Client: The target is a TnsA endonuclease N-terminal domain-containing protein from Pseudomonadota.

Target sequence: MQPATRKVVHRSPAHTVRLLNLPHLQDEAIEADSSVERDFVHCAALFTLTRAIKAQPFKLSLKASSYTPDFAVKFADGSCAVVEVKPEKFVDSYQELFAHARRQLAERGMLFFVVRDTRLRHGGLMERALIIRRYAKGVCRLADQQLAKTMVAEAGGTVSIMSLREAGVPLEVILYLVAHRQLMLGADLRYESKDLVYLPNVGEEGACHALQFGRWLDI

Starting minibinder: GPLADQFPDELLFFVKNFARVLDDQELLREILESALSLEERQEGGATVYFITFRENDGDLMVLVAYINEYDEAIAGVALAEDRDALAERIRRQA

In silico complex, binder last:
């Protein structure tokens, strides 16, 4: 007597699943098949206008083949960025595929980005993203959180990390608020004393959020 | 009520998503309605959860889930007798 094989296949010691759980962003976990895909998700989750990330969102029918992009990212304004995450050394061999996918997605009103491992890992970006992610689980006094948000708002939407710290806001609270997307860091997620903190959703007039995301991540 | 009412929030969030990714809502029901034990172990900055539960066919099963400080999880399900093999495989991937 055999149990239903569909359940047994998922339940063998040889089979495991890797998930990214971002409960402050969305209810669905994100399956990441590679470390570079994992890196992308952590960066994308720190963009304040990101509202959902879906792995392997759909299949495109291209000329002589089919293609499933790695991610679709949905933003607060309803715009969408479709993302392929690819090691730098393989990007050139896929340029024709990417060009066709970009055209087809544009017909559907979607932007298409190719994100290289070299971008995500350049200049300490990924290290800082993970440090910020770790502070998302911290316990922070509500008063410190409110002080930080009030100071940024009263300064016209931007204040230095040094100014917040001199006022008594610990760096841990600043990074907690960034991880929860209640404050925003600039390019490359730098948080040294001279670096600036912004109100969330400080965007470019006239640009959809998907375009702003591409500019923010420099992709 | 069932033991699952005592699961930490991070584990409940993970179990729901694990079942969703596997497209196996019956697995979700089996875990939430029939969990028999929950064991937690700290391994560095991560927690490893062991949930023993009974499958609809009567088999004794275990879910092993490694969840680290970055909200990354590696998990699998096996017969309870294979728990150590599953745990070792997960540890090697962590």
């Amino acid at each position: 007597m055999q149990p239903a094989t569909r359940k047994v296949v998922h339940r063998s010691p040889a089979h495991t699943v890797r998930l990214l759980n971002l409960p402050h962003l969305q209810d669905e976990a994100i399956e990441a098949d590679s470390s570079v895909e994992r890196d992308f998700v952590h960066c994308a989750a720190l963009f304040t206008l990101t509202r959902a990330i879906k792995a392997q969102p759909f299949k495109l029918s291209l000329k002589a083949s089919s293609y499933t992009p790695d991610f679709a990212v949905k933003f607060a304004d309803g715009s969408c960025a479709v993302v392929e995450v690819k090691p730098e050394k393989f990007v050139d061999s896929y340029q024709e595929l990417f060009a066709h996918a970009r055209r087809q997605l544009a017909e559907r009103g979607m932007l298409f980005f190719v994100v290289r491992d070299t971008r995500l890992r350049h200049g300490g970006l990924m290290e800082r993203a993970l440090i910020i992610r770790r502070y998302a689980k911290g316990v922070c006094r509500l008063a410190d959180q409110q002080l930080a948000k009030t100071m940024v708002a009263e300064a016209g939407g931007t204040v230095s990390i040094m100014s917040l710290r001199e006022a008594g806001v610990p760096l841990e609270v600043i990074l907690y608020l960034v991880a929860h997307r209640q404050l925003m860091l600039g390019a490359d997620l730098r948080y040294e004393s001279k670096d600036l903190v912004y109100l969330p959703n400080v965007g470019e007039e006239g640009a959809c959020h998907a375009l702003q995301f591409g500019r923010w991540l420099d992709i | 009520g069932p033991l699952a009412d005592q699961f930490p929030d991070e584990l409940l969030f993970f179990v729901k998503n694990f079942a969703r990714v596997l497209d196996d809502q019956e697995l979700l029901r089996e875990i939430l309605e029939s969990a028999l034990s929950l064991e937690e172990r700290q391994e560095g900055g991560a927690t490893v959860y062991f949930i023993t539960f009974r499958e609809n066919d009567g088999d004794l099963m275990v879910l092993v889930a490694y969840i680290n400080e970055y909200d990354e999880a590696i998990a699998g399900v096996a017969l309870a007798e294979d728990r150590d093999a599953l745990a070792e495989r997960i540890r090697r991937q962590a």

Consultant: All structures and binding changes here are a model's predictions, not measurements.

Client: What does the binder mutation Arg20Lys do?

Consultant: Predicted affinity holds steady, so the starting design stays. In the binder's first helix, arginine hydrogen-bonds to the backbone of target Asp27 and rests against Glu28. Lysine forms a salt bridge with that glutamate instead, which may be an even trade.

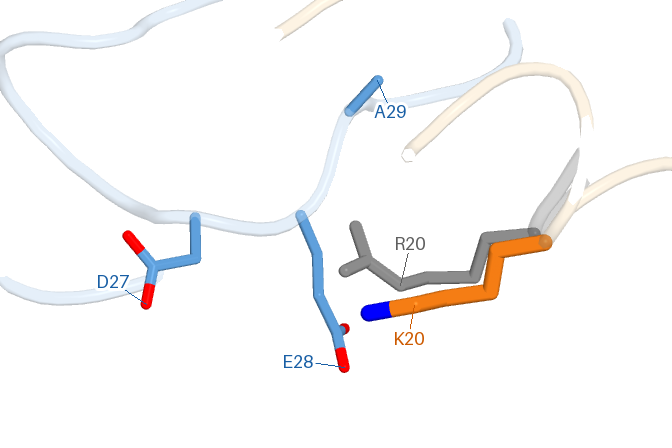
Arg20Lys, with the old side chain in gray, the new one in orange, and target Asp27, Glu28 and Ala29 in blue. The close-ups each come from a single predicted structure, whose polar contacts are dashed; some don't hold up in repeat predictions, and the text doesn't count them.

Client: And Glu26Val?

Consultant: It is predicted to be tolerated, but is not kept. Valine gives up a salt bridge from the second helix to target Arg6, suggesting that this charge pair contributes little.

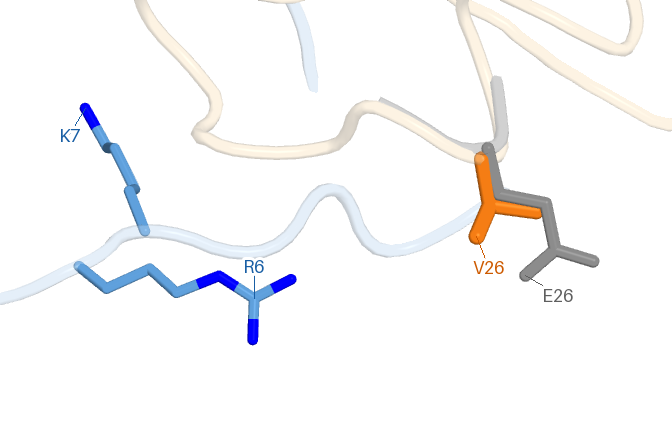
Glu26Val with target Arg6 and Lys7.

Client: How does Asp23Gly fare?

Consultant: Predicted affinity rises sharply, making this the best design so far. Neither residue at this loop position keeps a contact with the target, and a new touch between binder Ala78 and target Ser12 hardly explains so large a gain. Glycine allows backbone angles that other residues disfavor, so it may relieve strain in the loop.

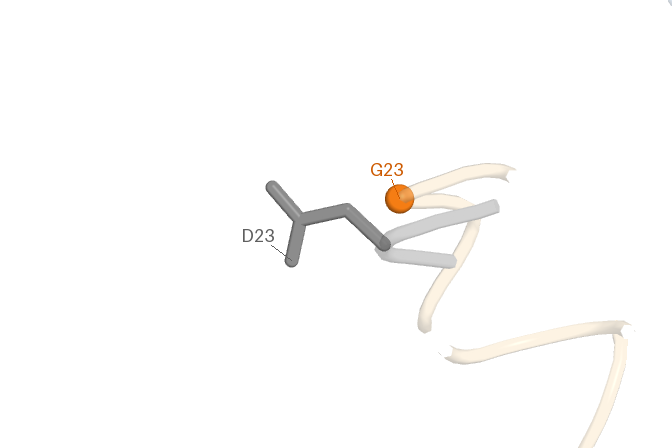
Asp23Gly, with no target residue near enough to draw.

Client: With Gly23 in place, what about Arg89Glu?

Consultant: Predicted affinity falls, so arginine stays. From the third helix, it hydrogen-bonds to the backbone of target Ala14 and lies against Ala14 and Thr16. Glutamate only grazes target Pro13 and Thr16. It is shorter and cannot donate that hydrogen bond, which probably accounts for the loss.

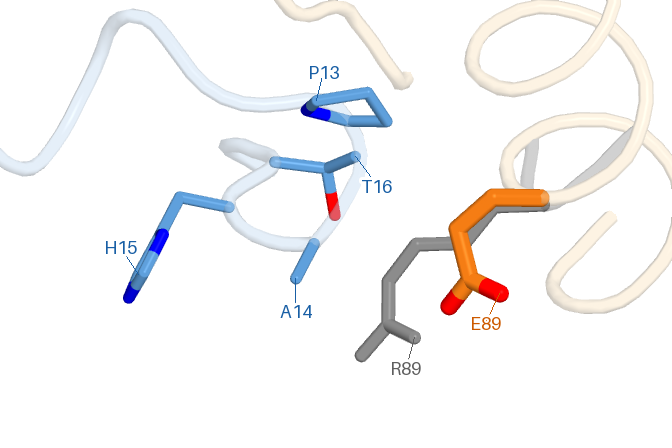
Arg89Glu with target Pro13, Ala14, His15 and Thr16.

Client: What happens with Ile74Leu?

Consultant: That mutation is predicted to be damaging and is dropped. Both side chains reach from the fourth strand to target Arg18, but nearby, binder Asp71 loses a backbone hydrogen bond to target Asn21, and binder Tyr70 leaves target Arg134. Isoleucine branches at its beta carbon, a shape that suits strands and may keep this one aligned.

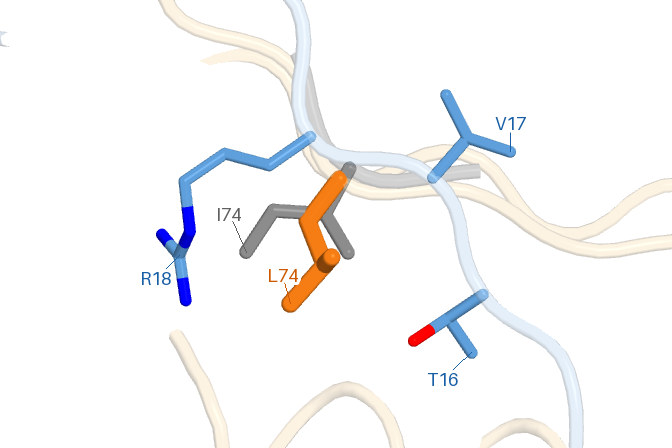
Ile74Leu with target Thr16, Val17 and Arg18.

Client: What about Val77Tyr/Arg89Tyr?

Consultant: Predicted affinity falls steeply, and neither is kept. Binder Val77, in the fourth strand, touches target Arg11 and pairs its backbone with Ser12, whereas tyrosine meets target His15. Binder Tyr89 still touches target Thr16 but loses the bond to Ala14. Salt bridges from binder Asp24 and Glu30 to target Arg11 also vanish. The bulky rings may displace this target segment, though the step cannot divide the blame.

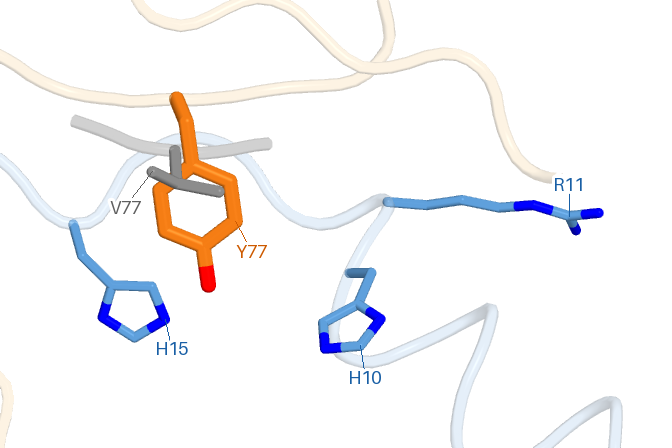
Val77Tyr with target His10, Arg11 and His15.

Client: And Phe13Lys/Ile74Val?

Consultant: The pair is predicted to be tolerated, without being carried forward. In the first helix, Phe13 lies against target Asn21 and Asp27, and lysine replaces that packing with a salt bridge to Asp27. Binder Val74 keeps the contact with target Arg18. Valine is also beta-branched, which fits the strand argument, although the two mutations could offset each other.

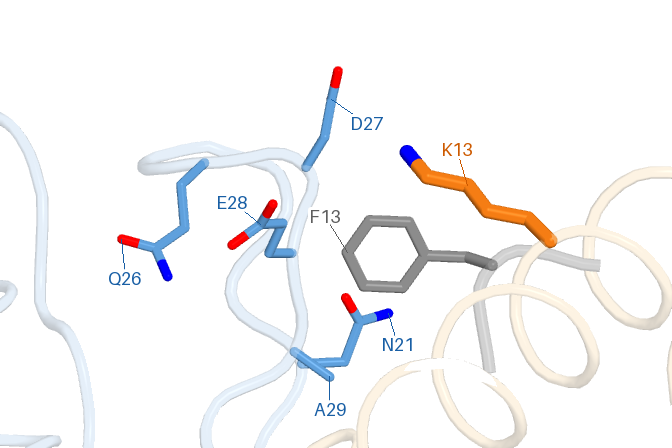
Phe13Lys with target Asn21, Gln26, Asp27, Glu28 and Ala29.

Client: What does Asp59Asn do?

Consultant: Predicted affinity barely moves, so aspartate remains. Removing this charge from the third strand breaks a salt bridge to target Arg6. As at binder position 26, a single pairing with that arginine seems dispensable.

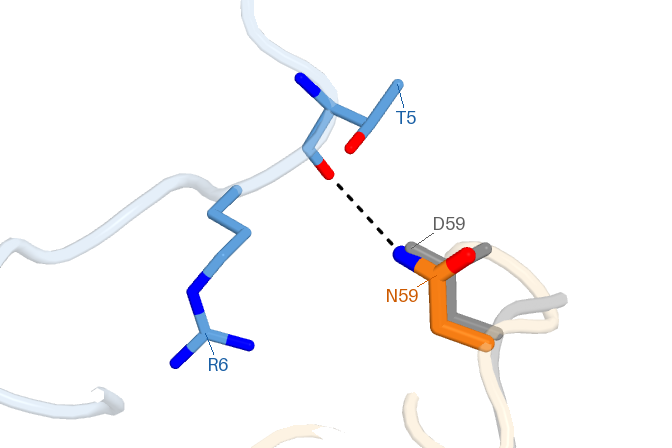
Asp59Asn with target Thr5 and Arg6.

Client: How about Leu22Glu/Leu79Asn?

Consultant: This step leaves predicted affinity about level and is set aside. In the first helix, Leu22 leans on target His10. Glutamate instead hydrogen-bonds to target His15 and touches Val17, but sits near the like charge of target Glu31, perhaps cancelling any benefit. In the fourth strand, Asn79 loses only a glancing contact with target Arg6.

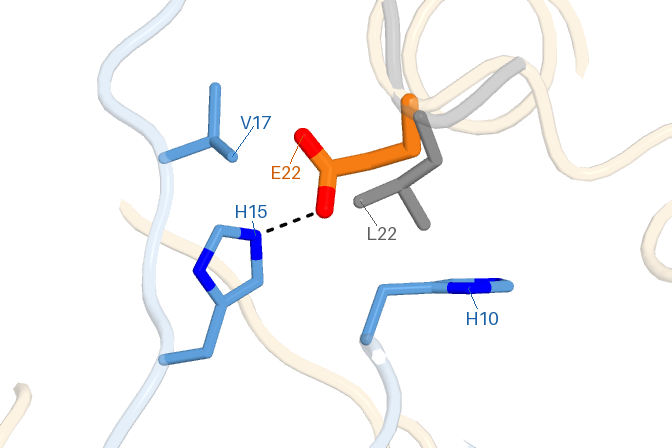
Leu22Glu with target His10, His15 and Val17.

Client: What about Arg89Phe?

Consultant: It is predicted to be severely damaging, so Arg89 stays. Phenylalanine still covers target Ala14 and Thr16, but its ring cannot make arginine's hydrogen bond. Backbone bonds from binder Val77 to target Ser12 and from binder Asp71 to target Asn21 go too. Taken with the glutamate and tyrosine variants, this suggests that the site favors a long, flexible hydrogen-bond donor.

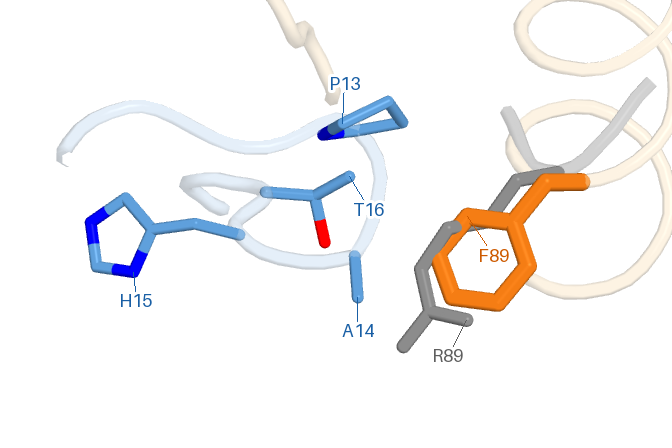
Arg89Phe with target Pro13, Ala14, His15 and Thr16.

Client: And Glu72Leu?

Consultant: Predicted affinity falls, and the mutation is discarded. This fourth-strand glutamate rests against target Leu20, forms a salt bridge with Arg38 and hydrogen-bonds to His42. Leucine touches target Arg18 and Leu20 but can make neither polar interaction, and hydrophobic contact apparently does not compensate.

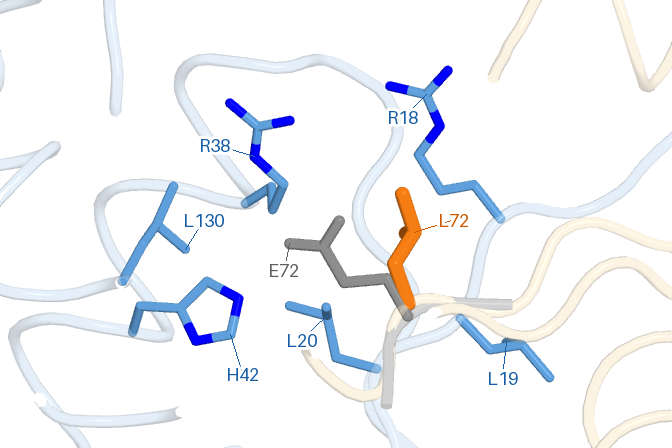
Glu72Leu with target Arg18, Leu19, Leu20, Arg38, His42 and Leu130.

Client: What comes of Leu22Ala/Tyr70Glu?

Consultant: The pair is predicted to be advantageous and joins Gly23 in the best design so far. Binder Ala22 gives up the contact with target His10. In a binder loop, Tyr70 lies against target Leu130 and Arg134, while Glu70 forms a salt bridge with Arg134 and a backbone hydrogen bond with target Arg133. An acid plausibly suits this basic helix. However, binder Arg20 also gains a salt bridge to target Glu28, and neither mutation can be credited alone.

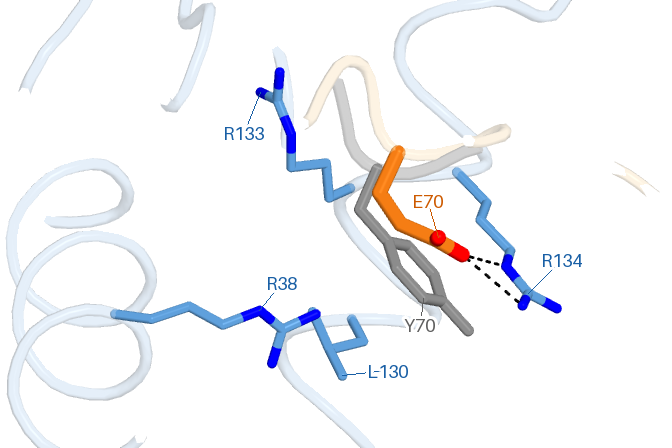
Tyr70Glu with target Arg38, Leu130, Arg133 and Arg134.

Client: On that design, what does Ala75Ile do?

Consultant: Predicted affinity rises, giving a new best design so far. Either residue pairs its backbone with target Val17 from the fourth strand. Elsewhere, binder Val21 loses its packing against target Val17 and Leu19, so the contacts do not explain the gain. Isoleucine's stronger preference for strands may steady the pairing.

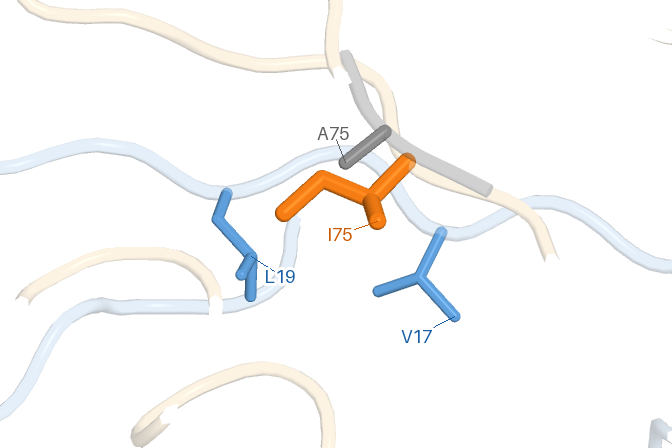
Ala75Ile with target Val17 and Leu19.

Client: How does Asp71Glu/Leu86Phe compare?

Consultant: Predicted affinity is essentially unchanged, and neither is adopted. In the fourth strand, Glu71 preserves the backbone pairing with target Asn21, adds a hydrogen bond to it and reaches target Lys137 for a salt bridge. In the third helix, Phe86 settles against target Thr16, which leucine only brushes. Added contacts need not bring a net benefit.

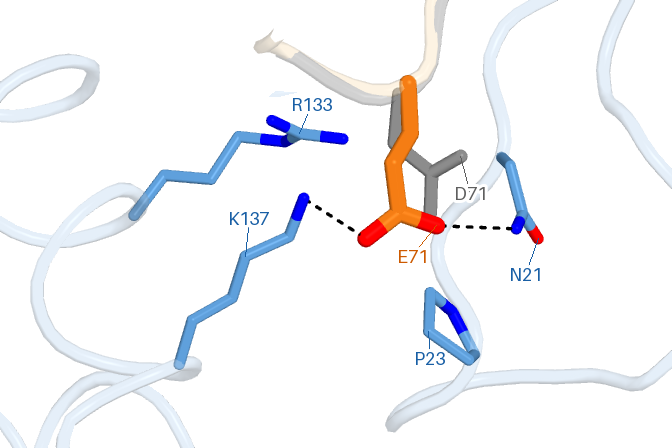
Asp71Glu with target Asn21, Pro23, Arg133 and Lys137.

Client: And Leu86Phe by itself?

Consultant: It is predicted to be tolerated, with no gain, so leucine stays. The larger ring meets target Ala14 and Thr16, apparently to little effect. That suggests Asp71Glu is close to neutral as well.

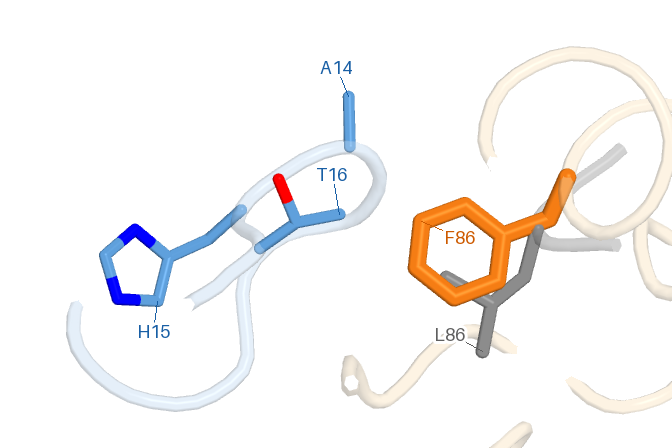
Leu86Phe with target Ala14, His15 and Thr16.

Client: What about Ile75Leu?

Consultant: Predicted affinity stays about the same, and isoleucine is retained. Leucine keeps the backbone bond to target Val17 and adds contact with target Leu19. Beta branching therefore seems unnecessary here, and the advantage over alanine may come from a larger hydrophobic side chain.

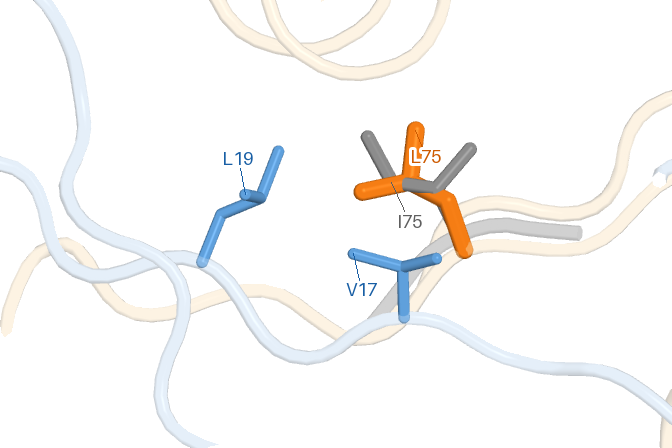
Ile75Leu with target Val17 and Leu19.

Client: Which design is best overall?

Consultant: The one carrying Leu22Ala/Asp23Gly/Tyr70Glu/Ala75Ile. Its predicted affinity is far above that of the start, and its interface is modelled with confidence.

Final sequence: GPLADQFPDELLFFVKNFARVAGDQELLREILESALSLEERQEGGATVYFITFRENDGDLMVLVAYINEEDEAIIGVALAEDRDALAERIRRQA

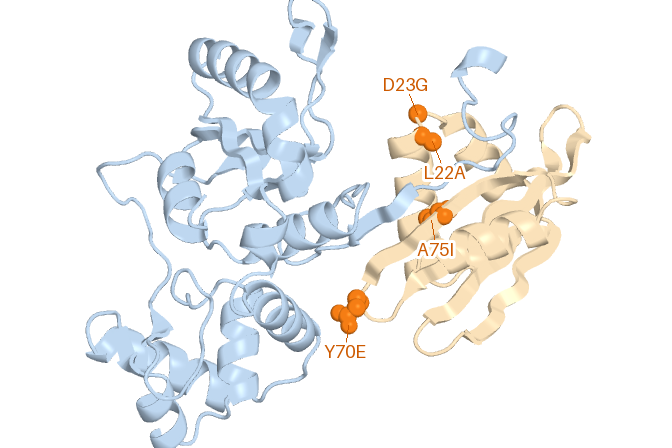
The final complex, with the target in pale blue, the binder in pale orange and side chains that differ from the start as orange spheres.

Client: So what does this target want from a binder?

Consultant: The predictions favor a strand whose positions 71, 73 and 75 pair with the backbones of target Asn21, Leu19 and Val17. Along it, they prefer glutamate at 72 for target Arg38 and His42, probably a beta-branched residue at 74, and isoleucine or leucine at 75. The binder's first helix adds hydrophobic cover, with Phe14 on target Leu19 and Phe18 on target Val17, though no step varies those two.

They also favor glycine at binder position 23 and arginine at 89, beside the target loop around Ala14. Glutamate at 70, facing target Arg134, is favored in combination with alanine at 22. Individual salt bridges to target Arg6 appear optional. The changes to avoid are acidic or aromatic residues at 89, including tyrosines at both 77 and 89, and leucine at 72 or 74.